# A Two-Helix Interface on UPF0178 Protein H0V89_05845

The target is UPF0178 protein H0V89_05845 from Myxococcia, and the binder is an 89-residue minibinder.

Target sequence: MKIWIDGDGAPGAIKDMLFRAAERRAIDTVIVANRLLNVPRHPRIKAVKVDRGFDVADDWLVANAQPGDLVVTSDVPLAAALVAKGVEALSFRGELFTAANAKVRLAERDRVTEAREAGLVLGGGPPPFDARAGTAFANAFDRWLTAAQRRSST

Starting binder sequence: MLSYVELYRLQRRDPDEAWERVRYYLANGLLRGVNNGEAYRILEKEERIIEAKAARVKDPEERRRAKRRYRRGFLRYFIAKLMVEALSQ

In silico complex, binder last:
């Protein structure tokens, strides 16, 4: 079981929490970005640099994540592709994307897109990351990790 | 025939090839777990939209790059939706 982090756009608070969890709970953790990010020196924490380009990190994550792993990303098309191969995704705001809920999640995205194109919703993107989002993420991650460890221990 | 995951990855590197493969598979009812006919109509509608958007770009080289970019953006979302639809089957 590995944690993969979409480092392009990941808030610092999310990265810090995941790295602390990797150290304390001995979780193999990889962060991927178009720049080589500074990460704690730890045997279980790795930084991977991919080339600049359209969705290069995306392609790399889809190719390398395995069933039972978690990918931390807020990119909905990426999350959908991952769940189709048995890899769950957790947004920076704590929204878990699974095979069971993927259709609903995509339908919700479609409705927001249609509303924005019709002029019914203000703004061009998600609200800024804040402390409530960080707490929601931490709680969702703890729930996911507990469930993943139970699957491993049976 | 490419799997859904292979198609998702192909659209990044070669969106024109991915477009033509998806078109071919949908036109021939070859994608399992999805309504191929409905998906085909959606793809054909988007092709017309993309052609119209690209046609507004004056420089031919810039127009080709824009068309590829528009195709990639749509396919990334479209293939992901098909993959999720196929999970329900």
């Amino acid at each position: 079981m590995k944690i993969w982090i979409d480092g392009d756009g990941a808030p610092g608070a999310i990265k810090d929490m995941l790295f602390r969890a990797a150290e304390r709970r001995a979780i193999d953790t990889v962060i991927v970005a178009n720049r080589l990010l500074n990460v704690p020196r730890h045997p279980r924490i790795k930084a991977v640099k991919v080339d600049r380009g359209f969705d290069v990190a995306d392609d790399w994550l889809v190719a390398n994540a395995q069933p039972g792993d978690l990918v931390v990303t807020s990119d909905v098309p990426l999350a959908a592709a991952l769940v189709a191969k048995g890899v769950e995704a957790l947004s920076f705001r704590g929204e878990l994307f699974t095979a069971a809920n993927a259709k609903v999640r995509l339908a919700e995205r479609d409705r927001v897109t249609e509303a924005r194109e019709a002029g019914l919703v203000l703004g061009g993107g998600p609200p800024p990351f804040d402390a409530r989002a960080g707490t929601a993420f931490a709680n969702a991650f703890d729930r996911w990790l507990t469930a993943a460890q139970r699957r491993s221990s049976t | 025939m490419l799997s859904y995951v292979e198609l998702y990855r192909l659209q990044r590197r070669d969106p024109d090839e991915a477009w033509e493969r998806v078109r071919y598979y949908l036109a021939n009812g070859l994608l399992r777990g999805v309504n191929n006919g409905e998906a085909y109509r959606i793809l054909e509608k988007e092709e017309r939209i993309i052609e119209a958007k690209a046609a507004r770009v004056k420089d031919p080289e810039e127009r080709r790059r824009a068309k590829r970019r528009y195709r990639r953006g749509f396919l990334r979302y479209f293939i992901a939706k098909l993959m999720v639809e196929a999970l329900s089957q």

Every structure and every binding outcome described here was computed from models of the target and binder together; none was measured in a laboratory.

## The middle of helix 4

The first candidate carried two substitutions, V5K on helix 1 and R76I on helix 4. Its computed binding went down sharply, so the starting design remained the best design so far. In that design, the binder's R76 formed salt bridges with the target's D55, D58 and D75 and lay against P77, while V5 made only slight contact with V62 and K85. With both changes, the model no longer settled on a trustworthy placement. A likely reason is that isoleucine has no charge with which to answer three aspartates.

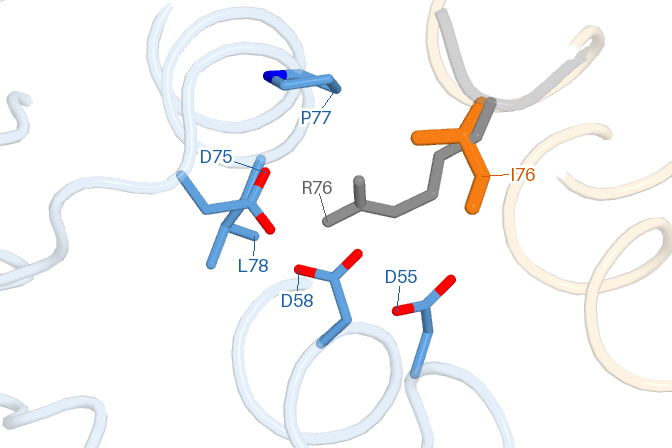
The binder's R76I substitution, laid onto the earlier design's pose, with the old side chain in gray, the new one in orange and the target's D55, D58, D75, P77 and L78 in blue. These views use one predicted model apiece and draw its polar contacts as dashes; the text follows the consensus of the predictions, so the two can differ.

The next candidate combined R76A with M83H, both on helix 4. Computed binding fell steeply again, and the starting design was kept. Alanine removed the whole charged arm of R76. M83 had rested against the target's A81 and A84, a small nonpolar patch, and histidine put a more polar ring there. The predicted pose was lost, perhaps because alanine is too short and too neutral to replace arginine beside the aspartates, though the pair cannot be separated.

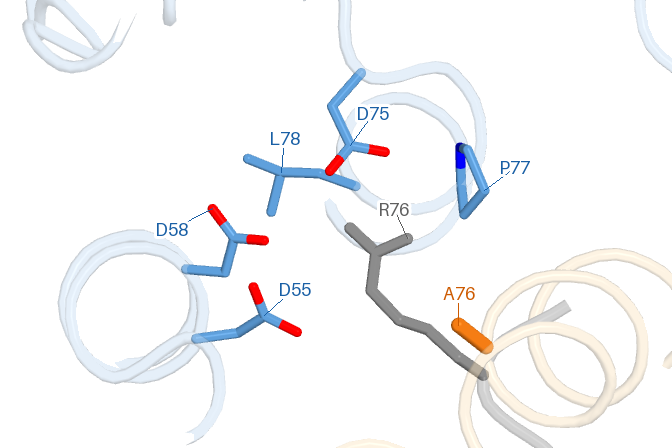
The binder's R76A substitution beside the target's D55, D58, D75, P77 and L78.

R76Y and L87F came next, the second near the end of helix 4. Computed binding dropped by a large margin, leaving the starting design in place. L87 had packed against the target's V83, A84 and A99, and no dependable pose remained to show what phenylalanine would do there. Tyrosine is large and can hydrogen-bond, but it is normally uncharged, which may explain why it could not stand in for R76.

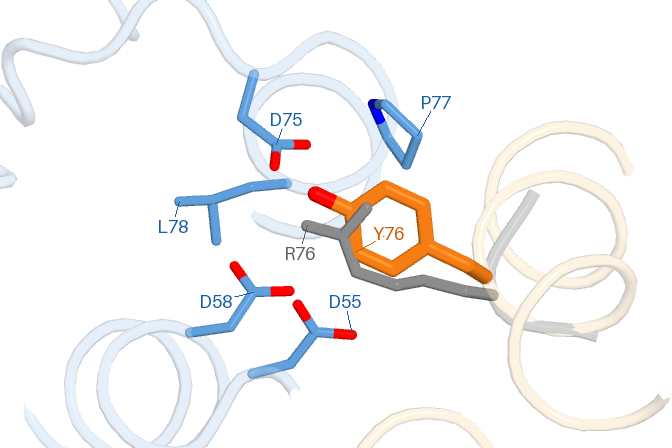
The binder's R76Y substitution, laid onto the earlier design's pose, near the target's D55, D58, D75, P77 and L78.

Another candidate paired R76Q with A80E. Its predicted binding was far weaker, and nothing was carried forward. Glutamine is polar and fairly long, but neutral. The binder's A80, one helical turn after R76, had sat against the target's P77, and glutamate placed a longer, negative side chain there. The confident pose disappeared. The combined change traded positive charge for negative on a face near several target aspartates, a plausible source of the loss.

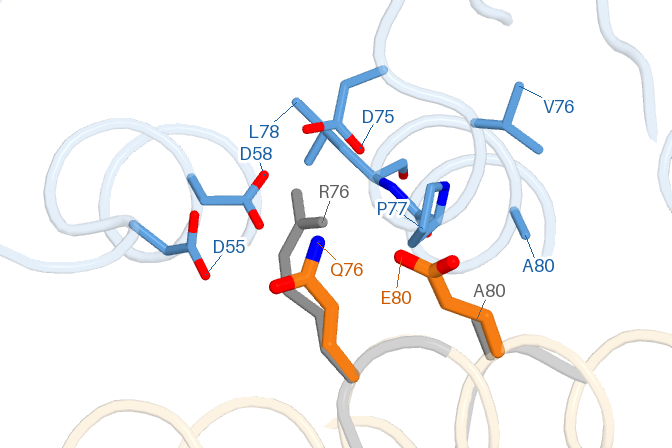
The binder's R76Q and A80E substitutions, laid onto the earlier design's pose, with the target's D55, D58, D75, V76, P77, L78 and A80.

The following candidate left R76 alone and tested A80L with V84T. Computed binding again went down sharply, and the starting design stayed the best so far. V84 had packed against the target's A80, A102, K103 and L106. Threonine is close to valine in size but adds a hydroxyl, while leucine is much bulkier than alanine. The model found no reliable placement, possibly because leucine needed more room than the binder's position 80 offers.

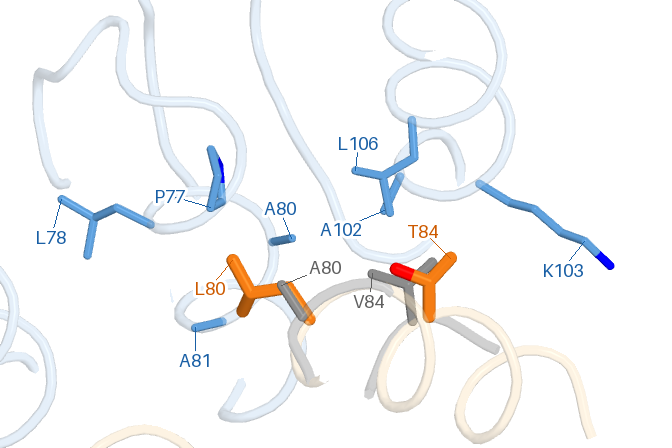
The binder's V84T and A80L substitutions, laid onto the earlier design's pose, around the target's P77, L78, A80, A81, A102, K103 and L106.

## The far end of helix 4

K81R and S88Y were then tried together. Computed binding held about level, so the starting design was retained. R81 kept the salt bridge that K81 had formed with the target's D110. S88 had made no lasting contact, whereas the side chain of Y88 hydrogen-bonded to the backbone of A99 and packed against K103. Elsewhere, the binder's R9 lost its contact with A63. The steady result at position 81 is reasonable, since lysine and arginine are both positively charged; why the added tyrosine contacts brought no gain is not clear from the model.

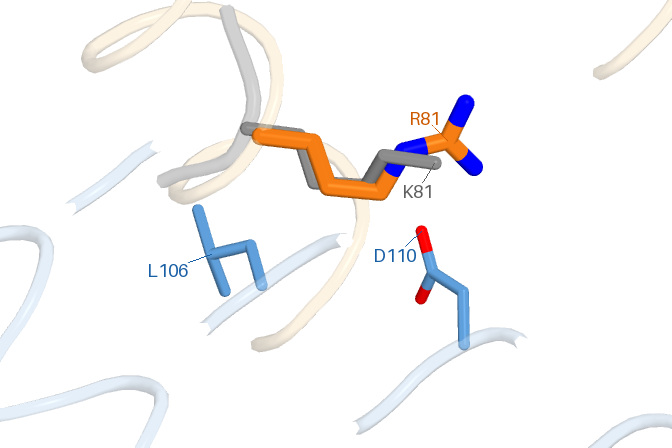
The binder's K81R substitution beside the target's L106 and D110.

A candidate with L31F, in a loop, and A80I, on helix 4, followed. Predicted binding fell a long way, and the starting design stood. L31 had no steady contact with the target, while the binder's A80 touched P77. The pose could no longer be trusted. Isoleucine, like leucine, is much larger than alanine, so crowding at position 80 is a fair inference, although L31F could also have disturbed the fold.

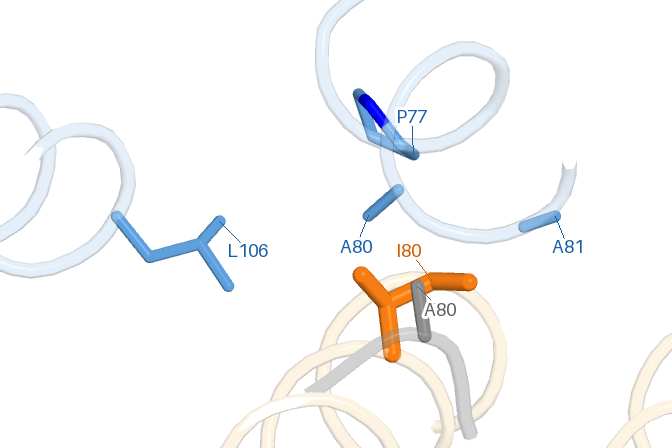
The binder's A80I substitution among the target's P77, A80, A81 and L106.

K81Q and V84G came as the next pair. Computed binding went down by a large amount, and neither change was kept. Glutamine cannot maintain the charge pairing of K81 with the target's D110, and glycine removes the side chain that V84 had set against A80, A102, K103 and L106. With no confident pose, the two losses cannot be weighed separately. Giving up a charge and a nonpolar contact together probably left this end of the helix poorly held.

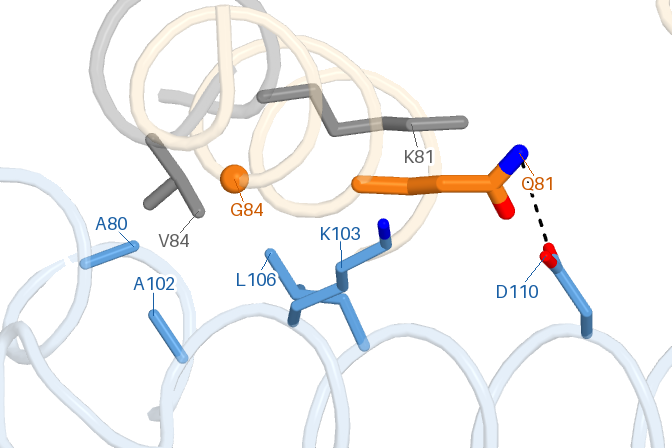
The binder's V84G and K81Q substitutions near the target's A80, A102, K103, L106 and D110.

## Where helix 1 meets helix 4

The next candidate joined Y8F on helix 1 to M83I on helix 4. Its computed binding went up by a large margin, and both substitutions were carried forward as the best design so far. Y8 had packed against the target's V62 and A81; F8 kept those contacts and added P77. I83 touched A80 and A84, where M83 had touched A81 and A84. The binder's V5 gained A84, while V84 lost A80 and L87 lost V83. Both new side chains are fully nonpolar, which may suit this largely nonpolar surface, but the model does not divide the credit between them.

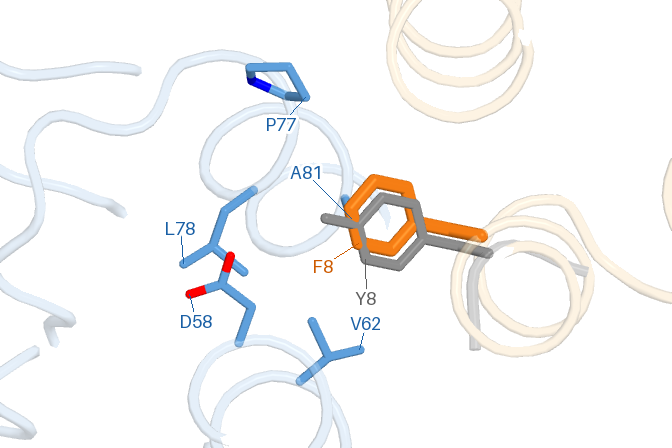
The binder's Y8F substitution beside the target's D58, V62, P77, L78 and A81.

Built on that design, another candidate carried R12K on helix 1 and L87V on helix 4. Computed binding dropped sharply, so F8 and I83 stayed in a background otherwise unchanged. R12 had packed against the target's F54, D55, V56 and D59. K12 kept only D55 from that set, though it gained a salt bridge with D58. V87 lost the steady contact that L87 had made with A99, and the binder's R72 and R76 lost contacts with F54 and D55. The smaller valine probably could not reach as far as leucine, but either substitution may have driven the fall.

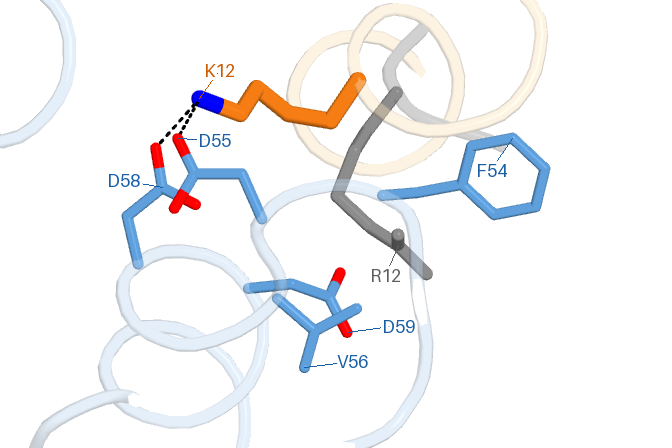
The binder's R12K substitution with the target's F54, D55, V56, D58 and D59.

F8Y and V84L were tested next, the first restoring the original tyrosine. Predicted binding was much weaker, and the best design so far kept F8 and V84. Y8 touched the same target residues as F8: V62, P77 and A81. L84 gained A80 and F97 but lost K103, while the binder's S88 picked up K103. The contact lists therefore do not explain so large a drop. The extra hydroxyl of tyrosine in mostly nonpolar surroundings is one possible cost, but V84L changed at the same time.

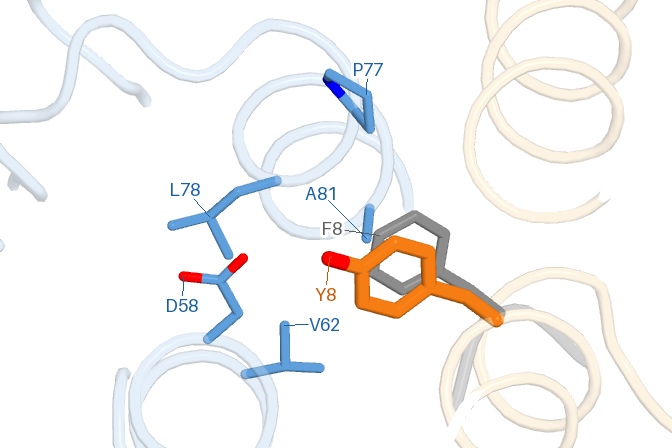
The binder's F8Y substitution near the target's D58, V62, P77, L78 and A81.

## The outer face of helix 1

A candidate with R9F on helix 1 and R72W on helix 4 came next. Computed binding was essentially unchanged, and the best design so far was not replaced. R9 had formed a salt bridge with the target's D59 and packed against V62 and A63. F9 gave up the charge pairing but packed on all three residues. W72 stayed against F54, as R72 had. Small gains by the binder's M1, V5 and F8 were accompanied by losses at F8 and V84. Added aromatic packing may have offset the lost charge at position 9.

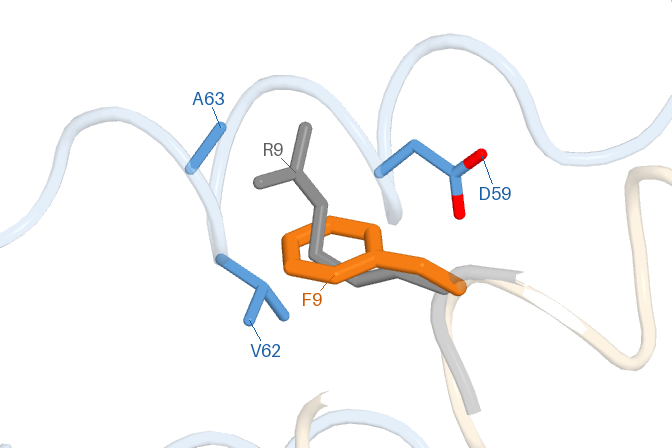
The binder's R9F substitution beside the target's D59, V62 and A63.

R76H and S88E, both on helix 4, made up the following candidate. Computed binding fell heavily, so R76 and S88 remained. H76 hydrogen-bonded to the target's D75 and still touched P77, but the salt bridges with D55, D58 and D75 were gone. E88 gained a salt bridge with K103, where S88 had made only slight contact. Contacts from the binder's R12 and R72 to F54 also vanished. Histidine often carries little charge near neutral pH, so weaker pairing with the aspartates is a likely contributor.

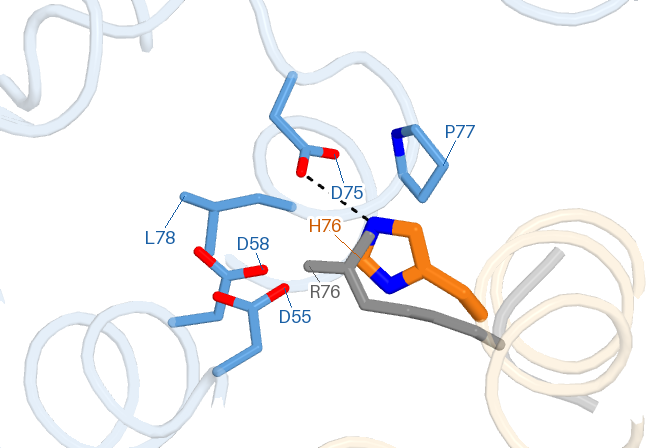
The binder's R76H substitution among the target's D55, D58, D75, P77 and L78.

Next came R9H and R12L, both on helix 1. Computed binding went up plainly, and the two substitutions joined F8 and I83 in the best design so far. H9 replaced the salt bridge to the target's D59 with a hydrogen bond and packed against D59, V62 and A63. L12 kept contact with D55 and D59 but lost F54 and V56. The binder's F8 gained D58 and L78 while losing P77, V5 gained K85, and R72 lost F54. Histidine's ability to hydrogen-bond and pack through one ring may help at position 9; the contacts alone do not show why leucine was tolerated at position 12.

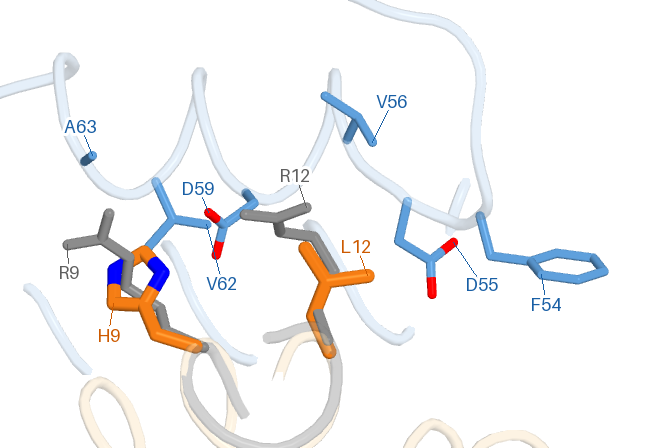
The binder's R9H and R12L substitutions with the target's F54, D55, V56, D59, V62 and A63.

## Back to the core of helix 4

A80L was then combined with I83V. Computed binding went down sharply, and the best design so far kept A80 and I83. The binder's A80 had rested against the target's P77, and I83 against A80 and A84. No confident pose survived the pair. Leucine's extra bulk at position 80 again offers a simple explanation, though valine's smaller side chain at position 83 may also have mattered.

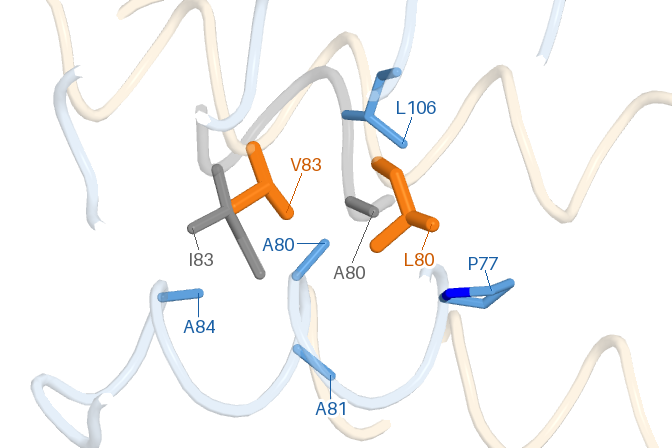
The binder's A80L and I83V substitutions around the target's P77, A80, A81, A84 and L106.

L12F on helix 1 was tried with R76E on helix 4. Predicted binding collapsed, and neither substitution was adopted. L12 had touched the target's D55 and D59, while R76 had formed salt bridges with D58 and D75 and packed against P77. No dependable placement remained. Glutamate would bring negative charge toward negative charge, so repulsion is a sensible inference, with the effect of F12 left unresolved.

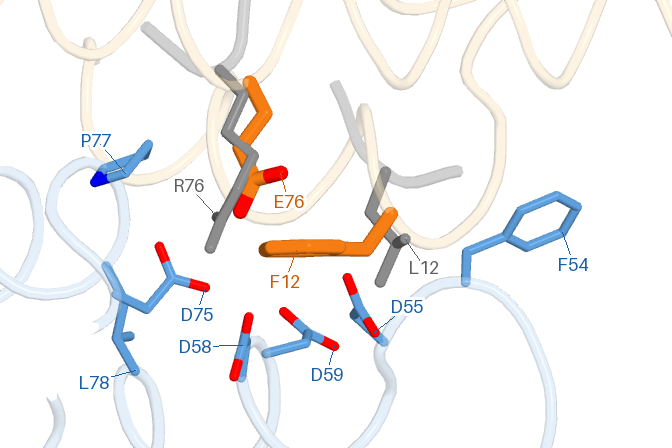
The binder's R76E and L12F substitutions near the target's F54, D55, D58, D59, D75, P77 and L78.

## The design that emerged

The overall best design carries Y8F, R9H, R12L and M83I, and its computed binding is far stronger than that of the starting design.

Best binder sequence: MLSYVELFHLQLRDPDEAWERVRYYLANGLLRGVNNGEAYRILEKEERIIEAKAARVKDPEERRRAKRRYRRGFLRYFIAKLIVEALSQ

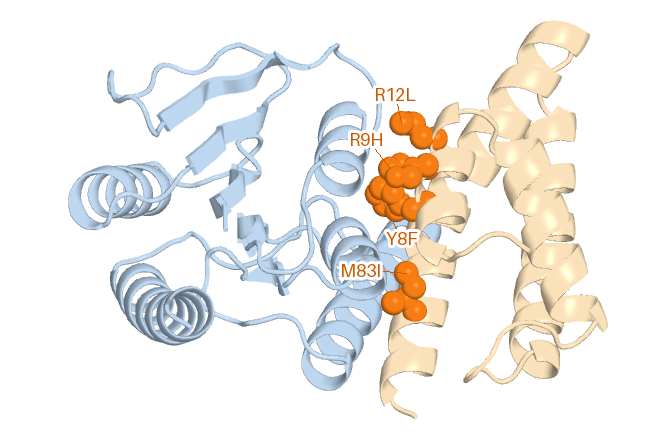
The whole final complex, with the target in pale blue, the binder in pale orange and the side chains that differ from the start as orange spheres.

## What this target wants from a binder

The predictions favor two helices that meet the target with a nonpolar center flanked by positive charge. The clearest preference is for arginine at position 76, facing the target's D55, D58 and D75. Six replacements, whether nonpolar, neutral polar, aromatic or acidic, all came with large predicted losses, although each had a different partner. Position 81 favors a positive charge opposite D110: arginine was tolerated, while glutamine appeared only in a much weaker pair.

Position 80 appears to want a small side chain beside P77, since leucine, isoleucine and glutamate all accompanied sharp declines. Valine is the safest choice at 84 and leucine at 87, but every alternative there was tested with another change. Phenylalanine at 8 and isoleucine at 83 are favored as a pair; their separate contributions remain unknown.

On helix 1, position 9 accepts a side chain that packs near D59, V62 and A63, with histidine favored alongside leucine at 12. The predictions advise against removing the positive charge at 76, enlarging position 80, or counting on a new contact at 88 to make up for losses elsewhere.